# Tuning a minibinder against a PepSY-like domain protein

The starting design is a 73-residue minibinder that sets a strand and two helices against its target, a beta-lactamase-inhibitor-like PepSY-like domain-containing protein from Lewinellaceae.

Target: MKKQIALFVLSALTVTTVSAQEMLFSAKLKKEEIPAVVITAQESDYPGMEITDYEAVPLEFIGEDWIVHPNTAAFANKDYDTYLITFSGDRLKGQATYDRDGNLISARERMENVPLPHYIQRAVAQSYPGWAMAMDHELLTINRKGQKRVYYRIELDKAGKTRNVVYDGNANEVKEGKVHHLG

Starting design: MKTVEEMVKEVAEEAGVSEDSARKIVKIIKKYYGEDSNIEPVDEEELAKLDPNYPWFKVINKYGDIQFFFVTR

The predicted pose of the binder on its target:
């Protein structure tokens, strides 16, 4: 067990030493607070994955390519209508969202060490002449309501400067933002 | 007083999402926290007390109450 308890302790911005760490993960749940049918569905959909987090959030906080994480229990309302399960395996990290009955609502998956399609490489070279593409790229797959979107996160290097860019499956560059995480 | 369009642009830039997505986020936050609320990125002092790897925002209602949220993609 890491000294993250010490880090959690330092996260008490206001009163207690663990308050800020608890504020980072709204509606975090223990496994026993998740409906068994959801756990079974997750294990069926993603066999062999390590589950790292369980959350309950309102469904509307889960968008097509974004998730809002409120930092207070006030948003959770204790009405567990949508369950967000975070998991990891070999070169894969993901989040799957289920309703109370174990139906998959959406899934977001990040896979490391994927090759870039030729048409993506060409688009990057045209927009970033003189930048070298790293060998390892990330594939983000978002599946929501049967619609699948893919994004490639590409590390570029030029003269010691590093830059990350994101391209969608149609070779259009999209904004990455300041800081992005999956889980 | 910050306009909705200003909030949308700041959320889109900080979270790295489209303006359409940012507009949905702003609408949802205002639905839950108050239609008169303001949304802005956290400042450096606030970020030092939060996980700096997430795009954090604060929402401030008309009474001055502050809540935090972050966005993931």
């Amino acid at each position: 067990m890491k000294k993250q308890i010490a880090l959690f302790v330092l996260s008490a911005l206001t009163v207690t030493t663990v308050s800020a760490q608890e504020m980072l993960f709204s509606a975090k749940l223990k496994k026993e607070e998740i409906p068994a049918v959801v756990i079974t569905a997750q294990e069926s959909d993603y066999p062999g994955m390590e589950i790292t987090d369980y959350e309950a959030v309102p469904l509307e906080f889960i968008g097509e390519d974004w998730i809002v994480h409120p930092n207070t229990a006030a948003f959770a309302n204790k009405d567990y209508d949508t369950y967000l399960i975070t998991f990891s395996g070999d070169r894969l990290k993901g989040q799957a969202t289920y309703d109370r009955d174990g139906n998959l609502i959406s899934a977001r998956e990040r896979m490391e060490n994927v090759p870039l399609p030729h048409y993506i490489q060409r688009a990057v070279a045209q927009s970033y002449p003189g930048w070298a593409m790293a060998m390892d790229h990330e594939l983000l797959t978002i599946n929501r309501k049967g619609q699948k979107r893919v994004y490639y996160r590409i590390e570029l290097d030029k003269a010691g400067k590093t830059r990350n860019v994101v391209y969608d499956g149609n070779a259009n560059e999209v904004k990455e933002g300041k800081v992005h995480h999956l889980g | 007083m910050k306009t909705v369009e200003e909030m949308v642009k700041e959320v889109a830039e900080e979270a790295g999402v489209s303006e359409d997505s940012a507009r949905k986020i702003v609408k949802i936050i205002k639905k839950y926290y108050g239609e008169d609320s303001n949304i802005e990125p956290v400042d450096e002092e606030e970020l030092a007390k939060l996980d700096p790897n997430y795009p954090w925002f604060k929402v401030i209602n008309k009474y001055g109450d502050i809540q935090f949220f972050f966005v993931t993609r």

The binder's third strand pairs with the backbone of target I67, H69 and N71. Its second helix covers target E60, F61, W66 and V68, while its first reaches target K178. Residues belong to the binder unless marked as the target's.

All structures here, and the binding verdicts drawn from them, are computed rather than measured. Each candidate mutates the best design so far, the incumbent, and is compared with it.

## N53S and R73K

Problem: In the loops, N53 touches target H181, and R73 hydrogen-bonds to target R108 and K175. Can N53S with R73K be regarded as beneficial?

Solution: Yes, it is predicted to be beneficial, and both mutations are kept. S53 forms a backbone hydrogen bond with target H181, while K73 retains target R108 and meets target L140. Either change could explain the gain.

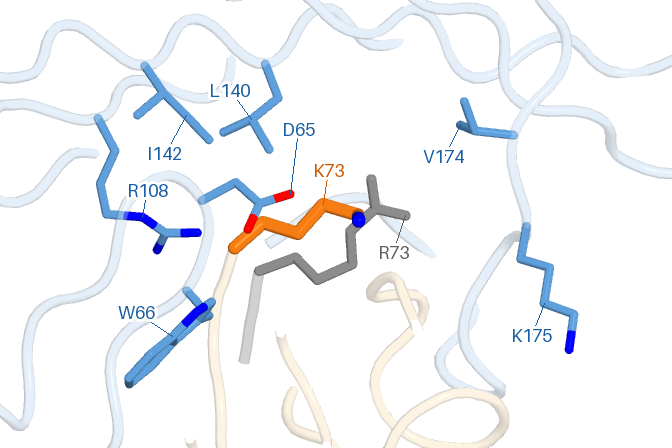
R73K, with the old side chain gray, the new one orange, and target residues including R108, L140 and K175 blue. Only one of the repeated predictions is pictured each time, with dashes for its possible hydrogen bonds; the text follows the consensus of the predictions, so the two can differ.

## E14Y and I25F

Problem: First-helix E14 salt-bridges target K178, and second-helix I25 rests on target W66 and V68. Do E14Y and I25F tend to improve or spoil binding?

Solution: They spoil predicted binding badly. No reliable pose emerges; lost charge pairing or crowding by phenylalanine may be responsible.

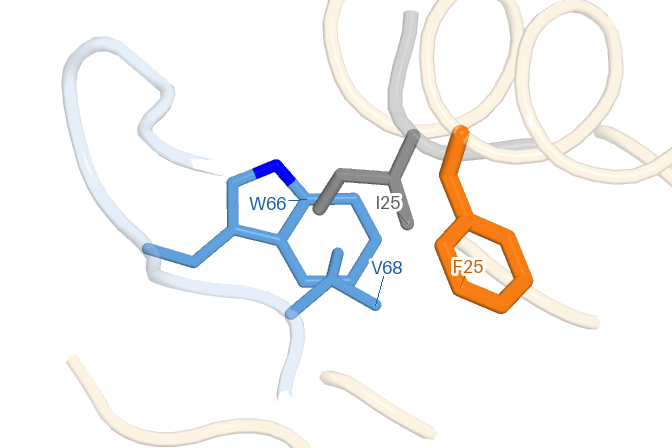
I25F beside target W66 and V68.

## P52Y and F68I

Problem: Loop residue P52 grazes target V179, and strand residue F68 pairs with target N71. What is the binding outcome of P52Y with F68I?

Solution: A large predicted reduction. I68 keeps the pairing and Y52 reaches target R110, R153, E176 and V179, but the binder shifts, perhaps to accommodate the tyrosine.

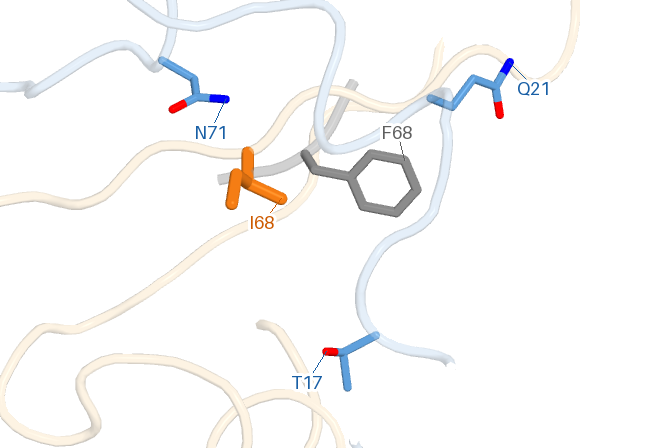
F68I with target T17, Q21 and N71.

## E13K and I25L

Problem: First-helix E13 skims target E176, G177 and K178, while I25 contacts target W66 and V68. What happens to affinity with E13K and I25L?

Solution: Predicted affinity falls sharply. L25 keeps its partners, but K13 has no stable contact, the binder moves, and E14 loses its salt bridge. Charge reversal near target lysines or leucine's different branching could be the cause.

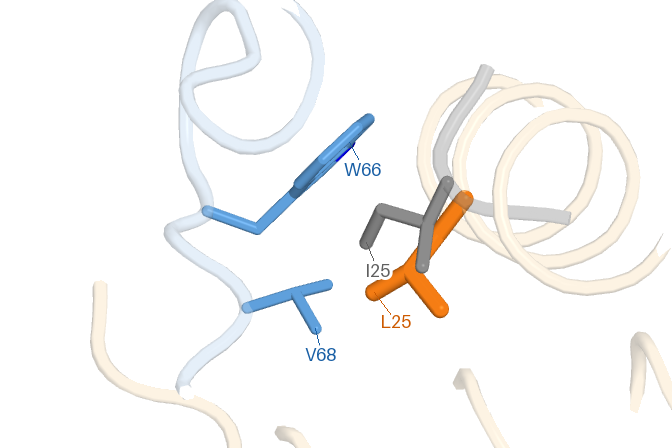
I25L beside target W66 and V68.

## V17L and I25Q

Problem: Loop residue V17 brushes target D65 and W66, and I25 lies against target W66 and V68. Is the V17L, I25Q variant stronger than the incumbent?

Solution: No, it is predicted to be far weaker, with no dependable pose. Polar glutamine plausibly suits this hydrophobic patch poorly.

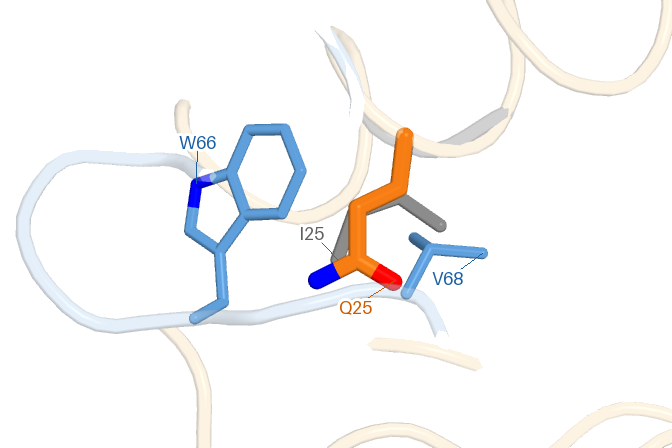
I25Q, laid onto the incumbent's pose, with target W66 and V68.

## K49N and S53Q

Problem: Third-helix K49 has no lasting target contact, and S53 makes a backbone hydrogen bond with target H181. Can K49N with S53Q be considered beneficial?

Solution: No, it is predicted to be inconsequential, so the incumbent stays. N49 remains free and Q53 still bonds to target H181, suggesting some latitude in this loop.

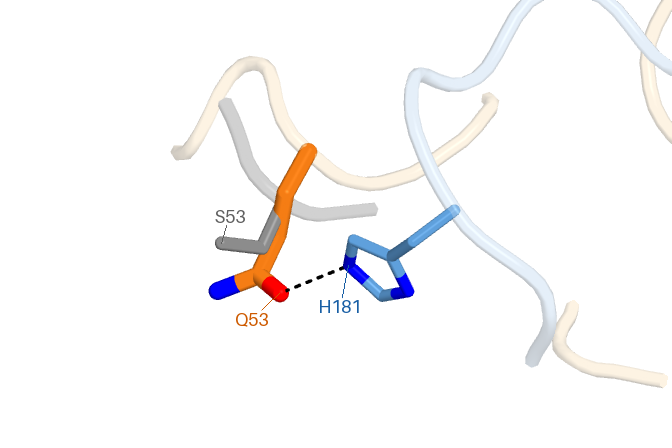
S53Q beside target H181.

## E13F and I28L

Problem: E13 lies at the interface's edge, and second-helix I28 sits on target F61 and W66. Do E13F and I28L improve or spoil binding?

Solution: They spoil modelled binding. L28 keeps both aromatic partners, but the pose shifts and F13 meets target K178 as E14 loses its salt bridge there. The ring may displace a more useful interaction.

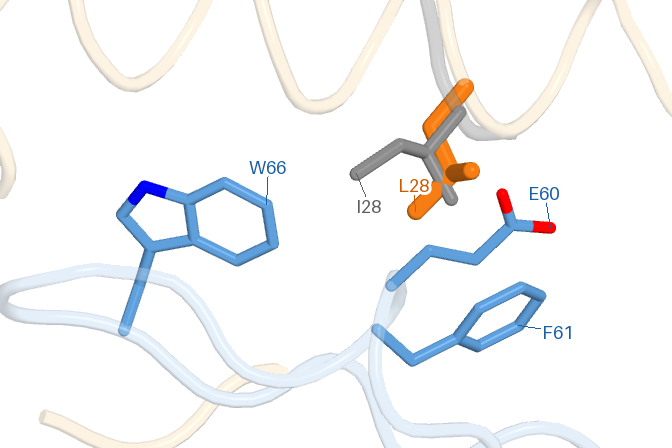
I28L with target E60, F61 and W66.

## K49D and T72M

Problem: K49 lacks a steady partner, whereas strand residue T72 pairs with target I67 and hydrogen-bonds to target H69. What is the outcome of K49D with T72M?

Solution: A large reduction in predicted binding, without a trustworthy pose. Methionine is longer and lacks threonine's hydroxyl, which may unsettle the strand's end.

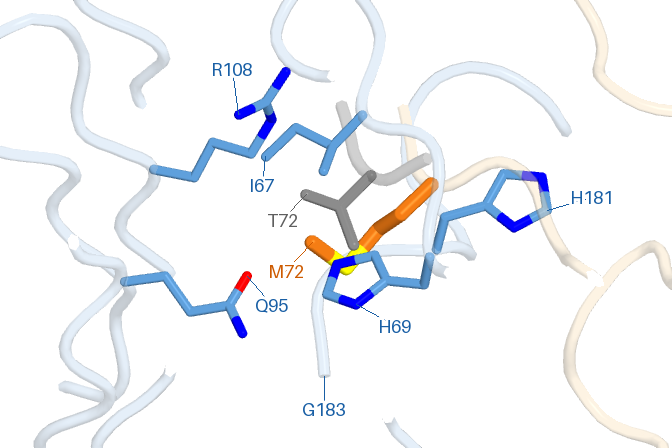
T72M amid target residues including I67, H69 and G183.

## A15K and F70Y

Problem: First-helix A15 grazes target G177, while strand residue F70 pairs with and leans on target H69. What happens to affinity with A15K and F70Y?

Solution: Computed affinity falls steeply. Y70 holds target H69, but K15 finds no partner, the binder shifts, and the E14 salt bridge breaks. Either the added charge or the hydroxyl might force the move.

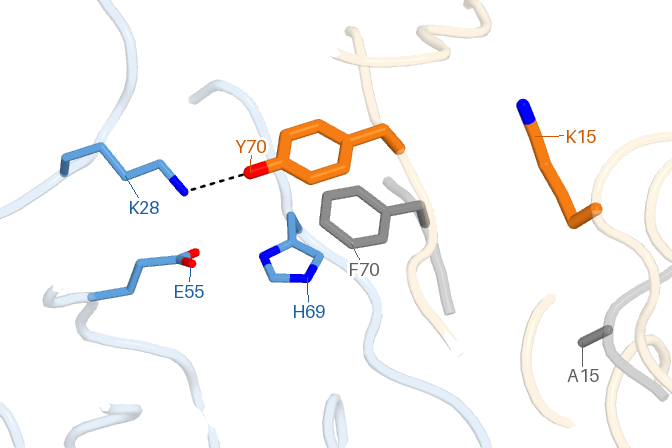
F70Y and A15K with target K28, E55 and H69.

## Y54W and F70N

Problem: Loop residue Y54 brushes target V179 and G183, and F70 contacts target H69. Is the Y54W, F70N variant stronger than the incumbent?

Solution: No, it is predicted to be weaker. In a shifted pose, W54 meets target L182 and N70 retains the pairing. Backbone bonding alone may not replace the phenyl ring.

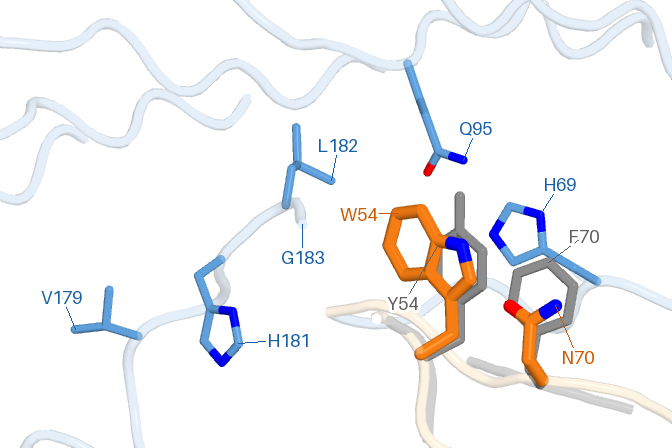
F70N and Y54W near target H69, V179 and L182.

## E14D and Q67D

Problem: E14 holds target K178 by backbone hydrogen bond and salt bridge, while strand residue Q67 scarcely reaches target N71. Can E14D with Q67D be regarded as beneficial?

Solution: Yes, a benefit is predicted, and both mutations join the incumbent. D14 preserves both bonds, D67 rests on target T72, and K73 gains target Y151. The shorter side chains may seat the binder more snugly, though neither is tested alone.

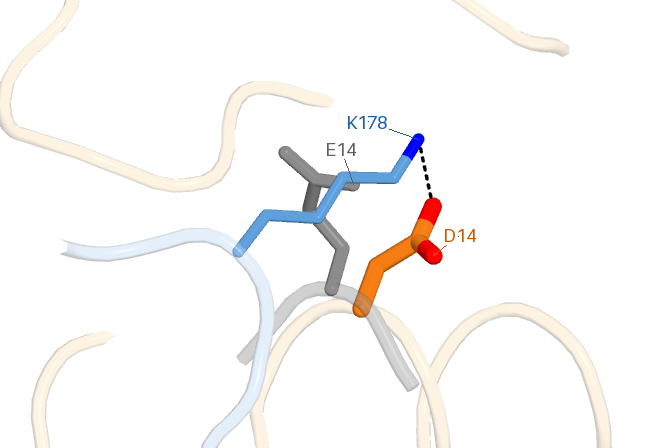
E14D beside target K178.

## V71A and K73R

Problem: Strand residue V71 skims target W66 and I67, and K73 lies on target L140 and Y151. Do V71A and K73R improve or spoil binding?

Solution: They severely spoil predicted binding, leaving the pose uncertain. The starting design accommodates arginine, so the cause may depend on context; no contacts are available to explain it.

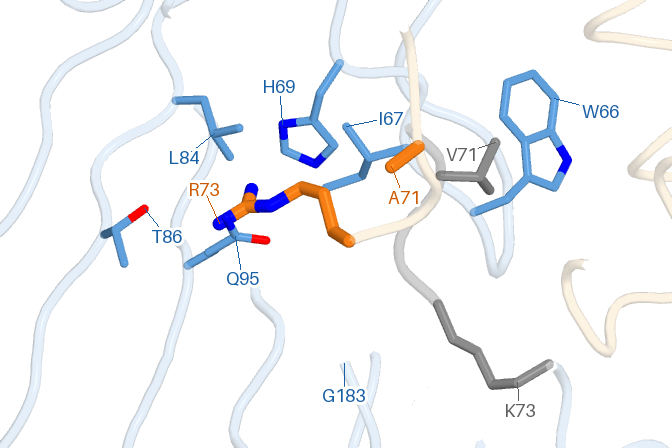
K73R and V71A, laid onto the incumbent's pose, near target W66, I67 and H69.

## K31R and L50A

Problem: Second-helix K31 lies along and salt-bridges target E60, while loop residue L50 has no stable partner. What is the outcome of K31R with L50A?

Solution: A reduction in predicted binding. A50 touches target L24, and R31 keeps the bridge but loses the packing, so lysine may fit better.

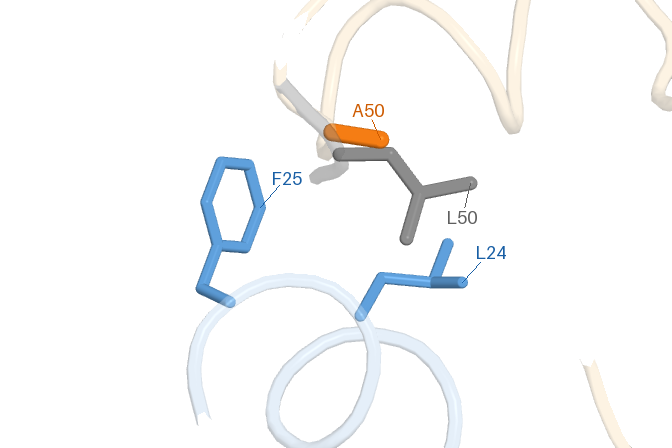
L50A with target L24 and F25, the old binder laid onto the new pose.

## E13T and L50E

Problem: E13 grazes target K175 and G177, and L50 makes no steady contact. What happens to affinity with E13T and L50E?

Solution: Predicted affinity falls. Both new residues only brush the target, and K31 loses its packing against target E60. These contacts offer no clear explanation.

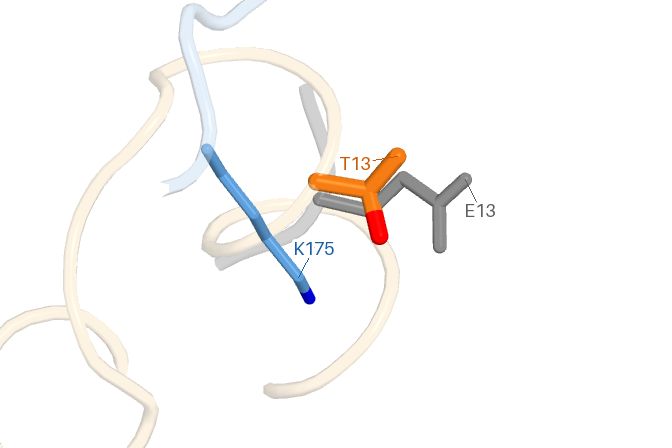
E13T beside target K175.

## D14E and F70K

Problem: D14 salt-bridges target K178, and F70 leans on target H69. Is the D14E, F70K variant stronger than the incumbent?

Solution: No, it is modelled as weaker. Both positions keep their partners, but S21 trades target D65 for W66, and K73 leaves target L140. The longer acid or the missing ring may subtly alter the fit.

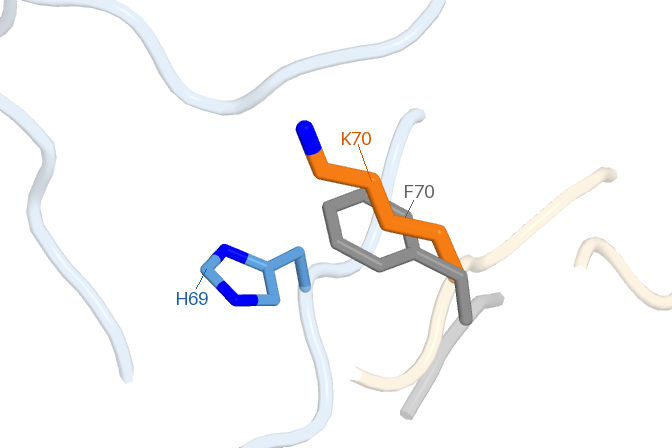
F70K beside target H69.

## I28F and F68T

Problem: I28 nestles against target E60, F61 and W66, and F68 pairs with target N71. Can I28F with F68T be considered beneficial?

Solution: No, it is predicted to be detrimental. T68 adds a hydrogen bond to target N71, but S21 loses its bond to target D65. F28 keeps its neighbours, though its bulk may nudge the helix.

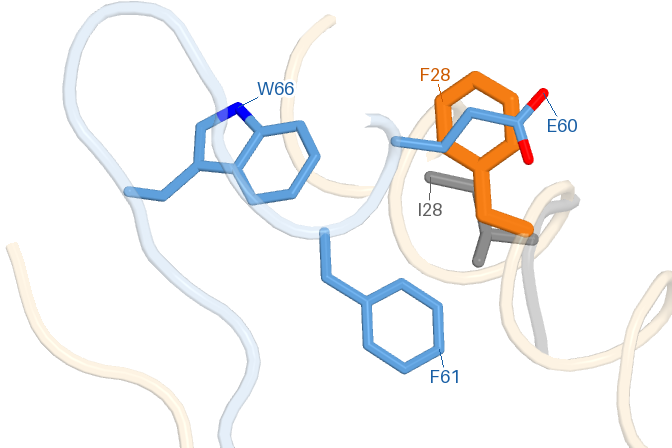
I28F with target E60, F61 and W66.

## F68Y and V71A

Problem: F68 pairs with target N71, and V71 lightly touches target W66 and I67. Do F68Y and V71A improve or spoil binding?

Solution: They improve predicted binding, and both are kept. Y68 adds packing against target N71, while A71 stays marginal. A12, Y54 and P55 gain target K175, V179 and K178, respectively, suggesting a closer fit. V71A fares badly alongside K73R, so its companion mutation appears to matter.

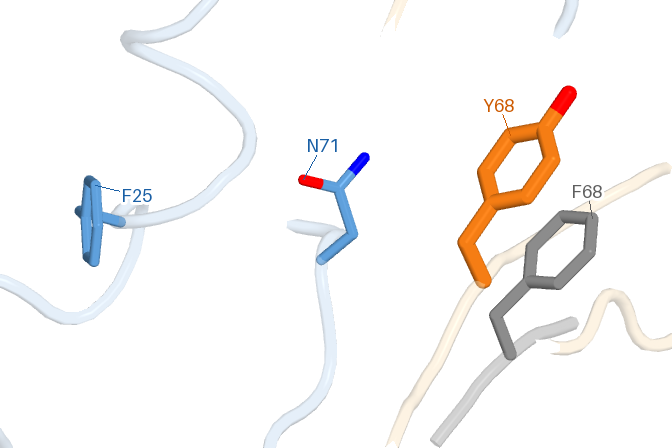
F68Y with target F25 and N71.

## I28N and K49Y

Problem: I28 contacts target E60, F61 and W66, while K49 has no regular partner. What is the outcome of I28N with K49Y?

Solution: A large reduction in predicted binding. N28 bonds to target E60's backbone but leaves target F61, and Y49 reaches target I5 and F25. The binder shifts and D14 loses its backbone bond to target K178, possibly because a hydrophobic anchor is gone.

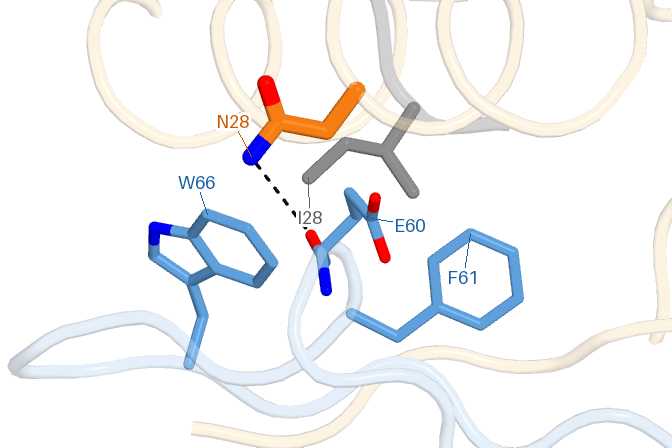
I28N with target E60, F61 and W66.

## What this target wants

The best design is the F68Y, V71A candidate, which also carries E14D, N53S, Q67D and R73K. It is predicted to bind far better than the start.

Final design: MKTVEEMVKEVAEDAGVSEDSARKIVKIIKKYYGEDSNIEPVDEEELAKLDPSYPWFKVINKYGDIDYFFATK

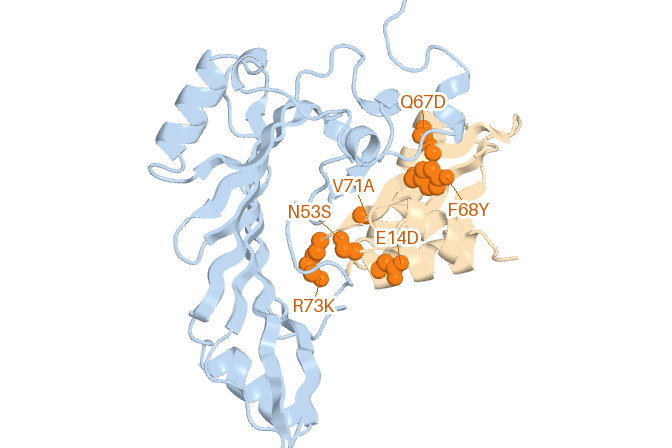
The final complex, with the target pale blue, the binder pale orange, and side chains that differ from the start as orange spheres.

The predictions favor a strand whose positions 68, 70 and 72 pair with target N71, H69 and I67. They prefer an aromatic residue at 68, phenylalanine at 70 and the small, hydroxyl-bearing threonine at 72. On the second helix, they favor isoleucines at 25 and 28 over target F61, W66 and V68, with K31 and Y32 bonding to target E60. Around this core, they favor a short acid at 14 for target K178, aspartate at 67, and lysine at 73 against target L140 and Y151.

They disfavor polar, bulkier or differently branched residues at 25 and 28, replacing E13, F70 or T72, and new contacts that cost position 14 its hold on target K178. Because every candidate changes two residues, each single-position preference remains an inference.